# An antibody Fv against a DUF721 domain-containing protein

A lone glycine is the only loop residue in an otherwise helical binding site on this DUF721 domain-containing protein from Bacteroidales bacterium. Every structure and binding outcome described here is a computer prediction, with no measurement behind it.

Target sequence: MSRHNIKSLGDAINEFIHEHKLEEKIYEVKIIDEWKKIMGHNVSILTQSITLKNGKLTITLKSSVLRNELQMSKQRVITIINSYLGQSVVKDIIFK

Starting Fv: VH: EVKLEESGGGLVQPGGSMKLSCAASGFDFSIFQFDWVRQSPEKGLEWVAEIDRPFIPQAIHYAESVKGRFTVSRDDSKSSVYLQMNSLRAEDTGIYYCSGLGFKYWGQGTLVTVSA VL: QVVLTQSPGIMSASPGEKVTITCSASSSVSSIYWFQQKPGTSPKLWIYSTSNLASGVPARFRGSGSGTSYSLTISRMEAEDAATYYCQQDDGNTTTFGGGTKLEIK

The predicted pose of the binder on its target:
């Protein structure tokens, strides 16, 4: 049995990476657009920026008090975001 | 499955008081922000109040029409949200909905009738 | 506080007609959300962030707009689309809904 009918491992990996980057950008935009609905008014007004890369969400905050509070509740924040999205997109969060 | 179920509605005289409850199940209650929204034939949907999660700095907000008369609260140990309504007026009549996570989830509503 | 004015208040459409419902804000808002409600049921999130269809919403629906002027469009009316539609915004500390548009099938 030949493996000629199966994509090379390199080709399959590259296609997966491209599709994952596109899907991740779509989810990044959705998280940004819906941030107030997801995390509420107080968090939204104190958030400077949000980026999503390789399942890691980086949230830059204007307040050290809020940053500390959210860091202590990181897993809950992950659950809130993924519950809103309906998929397990966010794997970890970095609060800056 | 997320479920929200309102209760406590009924008939009340103007100036009276009533407390609504919203029982929640199917999720970690502590991660949800909640809203009360009411509906009448005259005004349609009208936002009433919001209450945020306990681990986020306190954010309770009221519609101007109910401020000072209504109090929203939550008890995470009972997975419940409450709306205490005082000094009720005829214009408070309507179906009261509990809604969660930015209006993504809605209960079935409970009817409040304020009538002499 | 931002007042949302929907137009028309009531309308009828035949199957296959294009339907447009408008939502006008008293001051500029970031985005508008749309809810569908049928008699005896709770509102359902229908369109979020102005133009994105909620899960399960048919592709014949479209949301558009910016600033103070927003719309919900149905490219081809179907009987199951008969419902009341509400727009909503929540800029700042308050949330407001439009007065609703009752859409009936002819």

Heavy- and light-chain residues carry the prefixes H: and L:, numbered sequentially along each chain; target residues have no prefix. On one side of the glycine, G40, the heavy chain covers M39, L70, I80 and Y84. On the other, the light chain meets the charged E34, K36 and K37. Each round is compared with the working design, the best one so far.

## Round 1: H:Q33I

H:Q33, in CDR-H1, has no lasting contact with the target. Replacing it with isoleucine is predicted to be harmful, and the mutation is dropped. The variant cannot be placed reliably, so contacts offer no explanation.

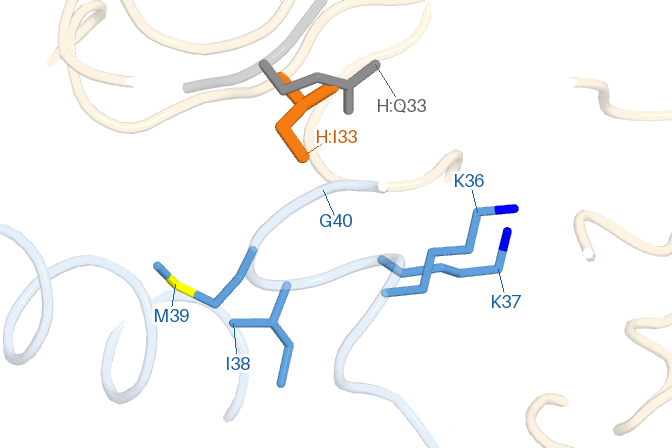
H:Q33I beside target residues K36 to G40, with the old side chain gray, the new one orange and the target blue. Each close-up shows one of several predicted models, with close polar atoms joined by dashes; the text follows the consensus of the predictions, so the two can differ.

## Round 2: H:I31K

H:I31, also in CDR-H1, rests against T79 and I80. With lysine here, computed binding goes down sharply, so isoleucine stays. No dependable pose emerges, but a charge is plausibly costly against this largely nonpolar patch.

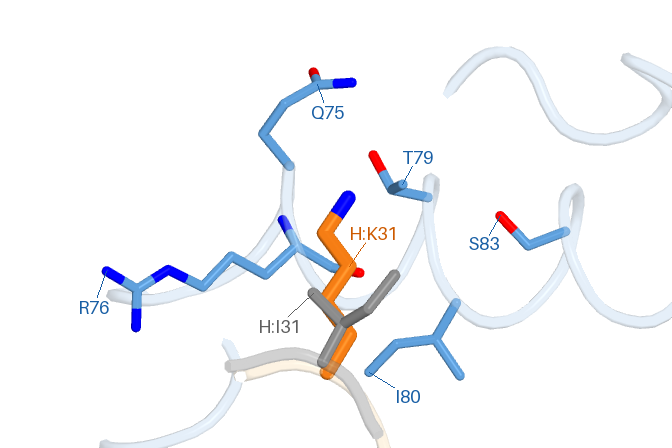
H:I31K laid onto the earlier pose, near R76, T79 and I80.

## Round 3: H:F55Y

The ring of H:F55, in CDR-H2, lies against L70, S73, R76 and I80. Adding a hydroxyl is predicted to be harmless but no help, and is not kept. The tyrosine meets E69 instead. H:D28 gains a salt bridge to R76 and H:D52 a hydrogen bond to N42, while bonds from H:R53 to I38 and H:P57 to N42 disappear. These shifts may cancel out.

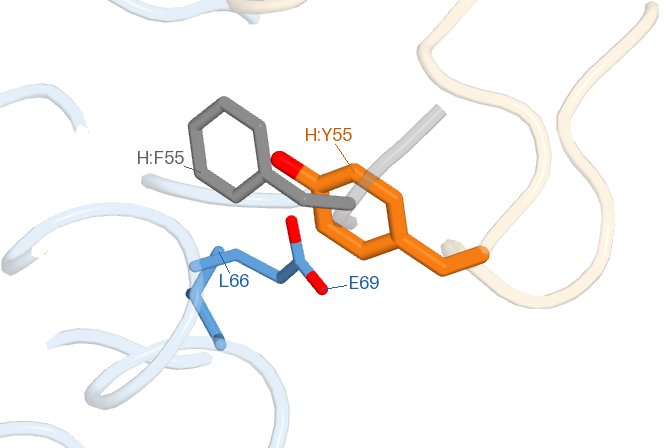
H:F55Y near L66 and E69, with the old binder laid onto the new pose.

## Round 4: H:D52S/H:F55Y/L:Y33G

H:D52 only grazes M39 and G40, and H:F55 fills its patch around L70. L:Y33, in CDR-L1, hydrogen-bonds to E34 and lies against E34 and K37. The combination ranks far worse and is discarded. Its pose is uncertain. Since H:F55Y alone is tolerated, suspicion falls on the other mutations, particularly the removal of the whole L:Y33 side chain.

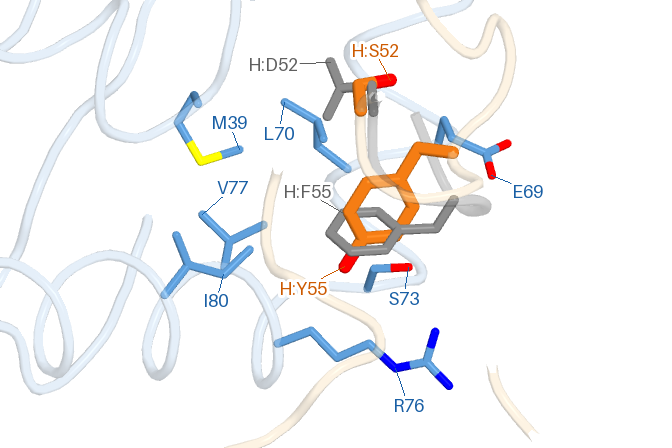
H:F55Y and H:D52S laid onto the earlier pose, near M39, L70 and I80.

## Round 5: H:Q58N/L:Y33R/L:S49K

H:Q58 hydrogen-bonds to N42 through its backbone, while L:Y33 and L:S49 both hydrogen-bond to E34. These mutations are expected to reduce affinity greatly, and none is kept. The complex has no trustworthy geometry. Positive charges might seem suited to E34, but two long cations could crowd each other and repel K37.

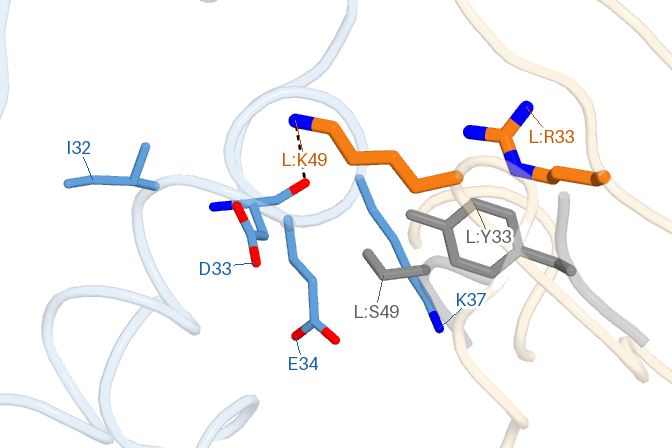
L:Y33R and L:S49K near D33, E34 and K37.

## Round 6: H:Q58T

This time H:Q58, the CDR-H2 residue whose backbone bonds to N42, changes alone. Computed binding goes up, and H:T58 enters the working design. Threonine hardly reaches N42, but neighboring H:A59 now settles against it. The branched side chain may favor a better loop shape, though the contacts do not establish this.

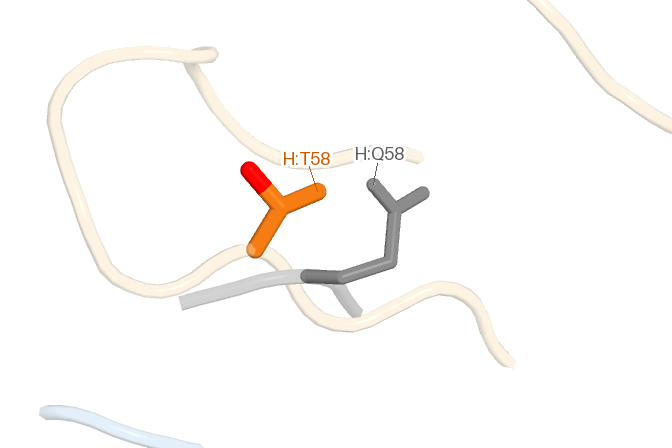
H:Q58T, with no target residue close enough to be drawn.

## Round 7: L:S31L

L:S31, in CDR-L1, makes no consistent target contact. Leucine is predicted to be helpful and is carried forward. It reaches D33, probably adding contact surface at the edge of the charged patch.

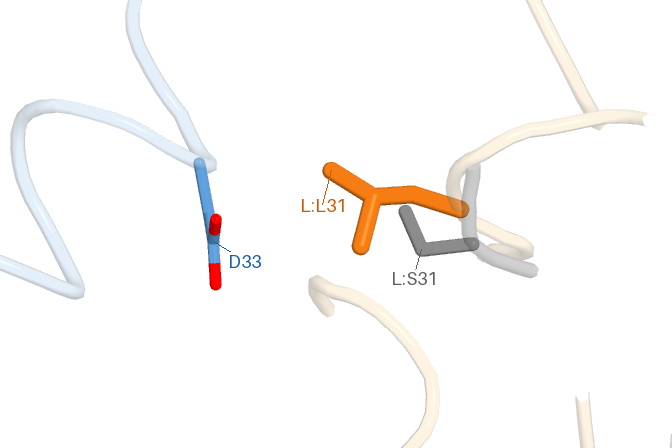
L:S31L beside D33.

## Round 8: H:Q33I/H:L101K/L:N93P

H:Q33 has no stable partner, H:L101 in CDR-H3 leans on Y84, and L:N93 in CDR-L3 touches and hydrogen-bonds to H41. The trio ranks better and joins the working design.

H:K101 keeps the Y84 contact and bonds to the S83 backbone, a suitable job for a long carbon chain with an amine tip. L:P93 still touches H41, and H:I33 skims K36 through G40. H:R53 gains a bond to the M39 backbone, while those from H:P57 to N42 and L:Q88 to K37 are lost. H:Q33I alone was unfavorable, so either its companions outweigh it or its effect depends on context.

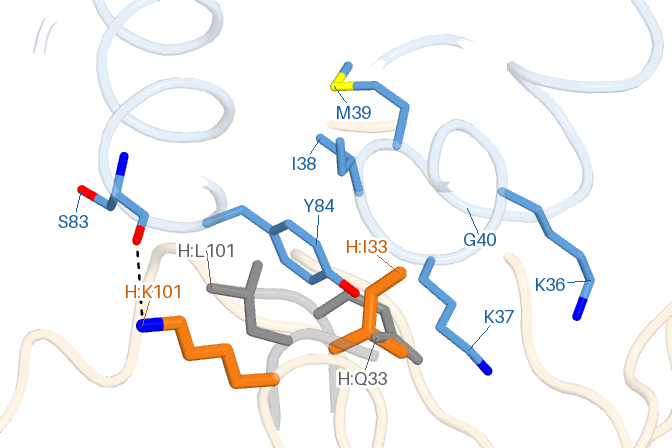
H:L101K and H:Q33I with S83, Y84 and K36 to G40.

## Round 9: H:I31L/H:F32Y

In the working design, H:I31 touches I80 and H:F32 only brushes S83. The pair is expected to enhance affinity, and both are adopted. Leucine spans T79 and I80, while tyrosine lies against S83 and Y84 and hydrogen-bonds to S83. The added hydroxyl appears to give the ring a polar anchor.

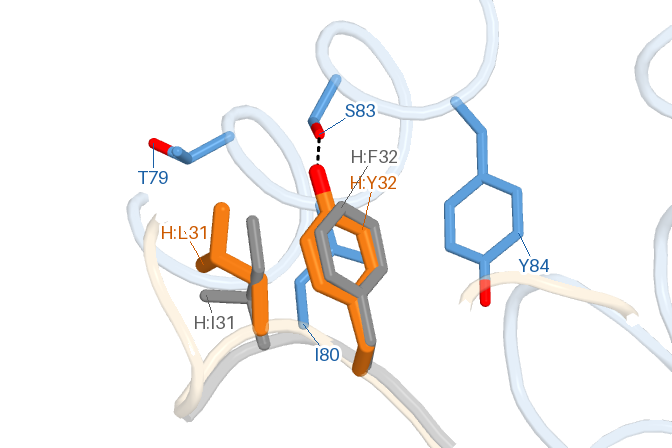
H:I31L and H:F32Y against T79, I80, S83 and Y84.

## Round 10: H:I56T/L:S49A

H:I56, in CDR-H2, contacts V43, and L:S49, in CDR-L2, hydrogen-bonds to E34. Computed binding barely moves, and the working design stands. Threonine just reaches E69, and alanine sits against D33. Neither original contact seems essential.

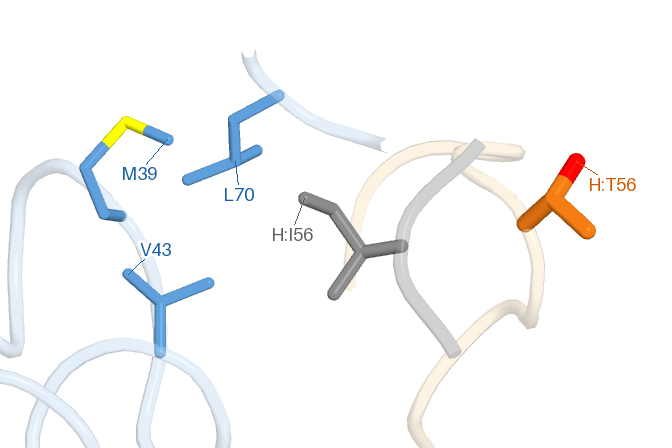
H:I56T near M39, V43 and L70.

## Round 11: H:R53Y/H:I56L/H:P57G

All three mutations fall in CDR-H2. H:R53 bonds to the backbones of I38 and M39 and touches I80, and H:I56 meets V43. In this comparison, the H:P57 backbone again bonds to N42. The set is predicted to be helpful and is retained.

H:Y53 keeps the I38 bond and lies against M39 and I80, where an aromatic ring probably fits better than a charge. H:L56 moves to L70, and H:I33 now contacts M39. H:G57 has no regular partner, but its flexibility may allow the rearrangement. Their separate contributions are unknown.

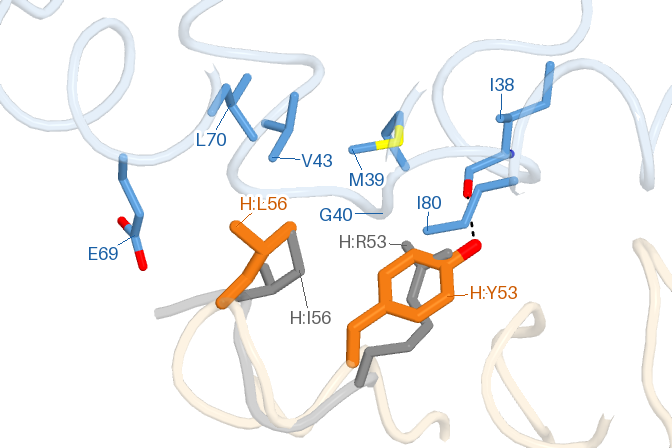
H:R53Y and H:I56L among I38, M39, V43, L70 and I80.

## Round 12: H:F103L/L:L31S/L:Y33I

H:F103, in CDR-H3, is in marginal contact with K37. L:L31 touches D33, and L:Y33 engages E34 and K37. Computed binding goes down steeply, and the variant is set aside.

H:L103 makes no lasting contact, and L:I33 retains only K37. New links from L:S31 to E34 and L:D90 to K36 do not compensate. Losing the tyrosine's hold on E34 is a likely cost, though the other mutations may contribute.

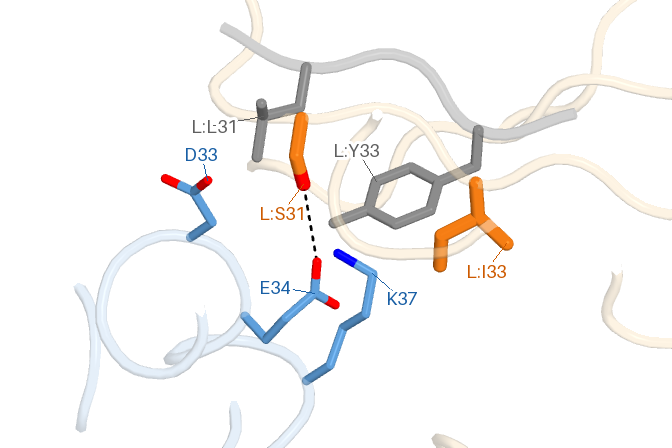
L:Y33I and L:L31S facing D33, E34 and K37.

## Round 13: L:L31S/L:Y33R/L:P93A

The residues replaced are L:L31 against D33, L:Y33 against E34 and K37, and L:P93 against H41. This variant ranks about level with the working design and does not replace it.

Serine and alanine preserve the D33 and H41 contacts, and arginine forms a salt bridge with E34. K37 trades L:D90 for H:D35 and H:E50, L:S49 switches its bond from E34 to D33, and H:L56 leaves L70. Arginine can apparently stand in for tyrosine here, so round 5 may reflect its pairing with L:S49K or H:Q58N.

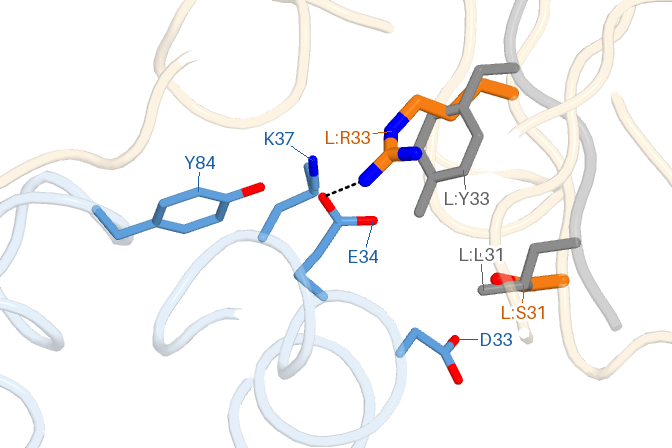
L:Y33R and L:L31S with D33, E34, K37 and Y84.

## Round 14: H:L31I

H:L31 covers T79 and I80. Returning to isoleucine is expected to leave affinity essentially unchanged, so leucine remains. Both side chains touch the same residues, which suggests that H:F32Y supplied the gain in round 9.

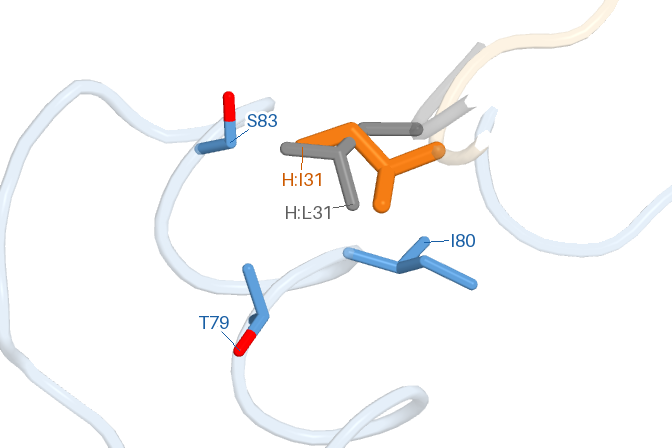
H:L31I beside T79, I80 and S83.

## Round 15: H:K101G/L:L31M/L:Y33Q

H:K101 holds the S83 backbone and Y84, L:L31 meets D33, and L:Y33 bridges E34 and K37. The mutations are predicted to be harmful and are not adopted.

Methionine preserves the D33 contact, but glycine scarcely reaches Y84, and glutamine bonds to K37 while abandoning E34. H:K104 gains a bond to the Y84 backbone. Weakened contacts on both sides of the site probably outweigh it.

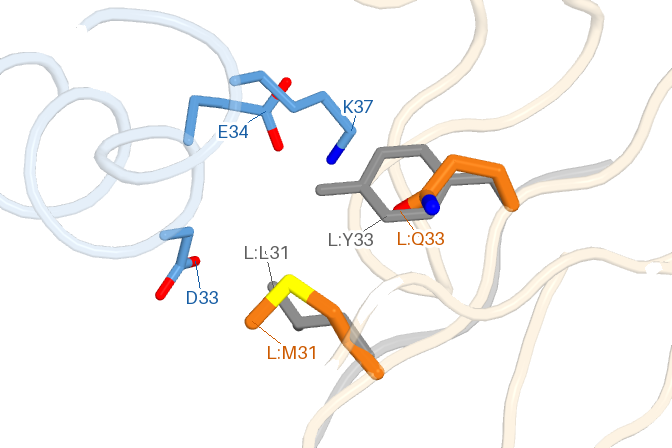
L:Y33Q and L:L31M near D33, E34 and K37.

## Round 16: L:D90S

L:D90, in CDR-L3, forms a salt bridge with K37 and a backbone hydrogen bond to K36. Serine is predicted to be harmless, with no gain to justify keeping it. It preserves the backbone bond and hydrogen-bonds to K37, as L:Q88 now does too, while H:E50 pairs with K36. These contacts may offset the lost salt bridge.

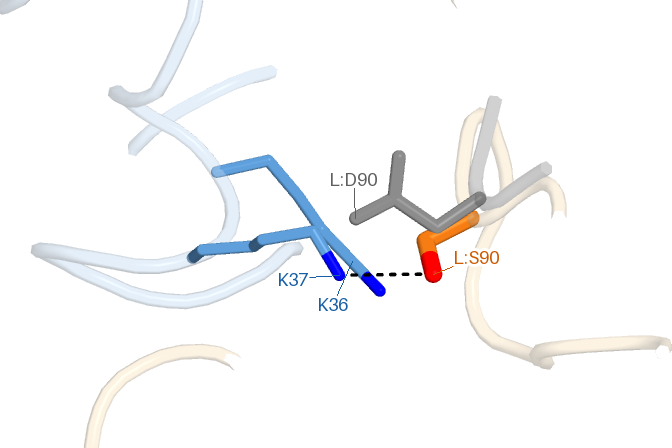
L:D90S beside K36 and K37.

## The resulting design

The best design is the one from round 11, carrying H:I31L/H:F32Y/H:Q33I/H:R53Y/H:I56L/H:P57G/H:Q58T/H:L101K and L:S31L/L:N93P. It ranks far better than the start, with a confidently predicted interface.

Final Fv: VH: EVKLEESGGGLVQPGGSMKLSCAASGFDFSLYIFDWVRQSPEKGLEWVAEIDYPFLGTAIHYAESVKGRFTVSRDDSKSSVYLQMNSLRAEDTGIYYCSGKGFKYWGQGTLVTVSA VL: QVVLTQSPGIMSASPGEKVTITCSASSSVSLIYWFQQKPGTSPKLWIYSTSNLASGVPARFRGSGSGTSYSLTISRMEAEDAATYYCQQDDGPTTTFGGGTKLEIK

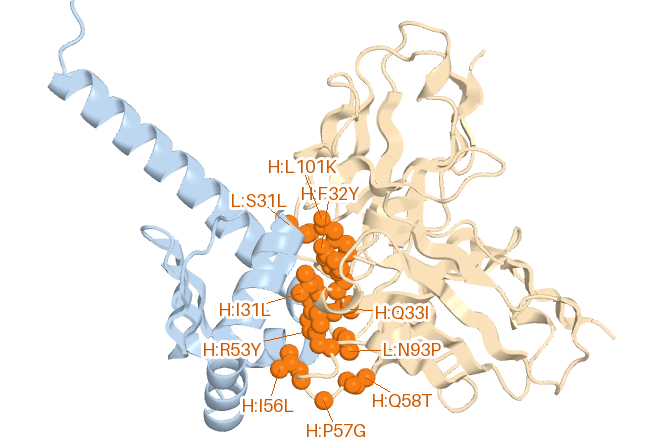
The whole final complex, with the target pale blue, the binder pale orange and side chains that differ from the start as orange spheres.

## What the predictions favor

Around M39, L70 and I80, the predictions favor nonpolar and aromatic side chains: leucine or isoleucine at H:31, with H:Y53, H:F55 and H:L56 in CDR-H2. At S83 and Y84, they favor residues that combine packing with a hydrogen-bonding tip, as H:Y32 and H:K101 do. Threonine is preferred to glutamine at H:58. Several of these choices were tested only in groups.

On the charged side, L:33 appears to need a side chain that engages E34. Tyrosine is the best supported, and arginine is tolerated in one combination. Leucine at L:31 adds contact with D33. CDR-L3 holds K36 and H41 largely through its backbone, and L:90 accepts aspartate or serine facing K37.

The predictions argue against lysine at H:31 and against H:Q33I alone in the starting design. With less certainty, because other mutations accompanied them, they also disfavor glycine at H:101, glycine, isoleucine or glutamine at L:33, and positive charges at both L:33 and L:49.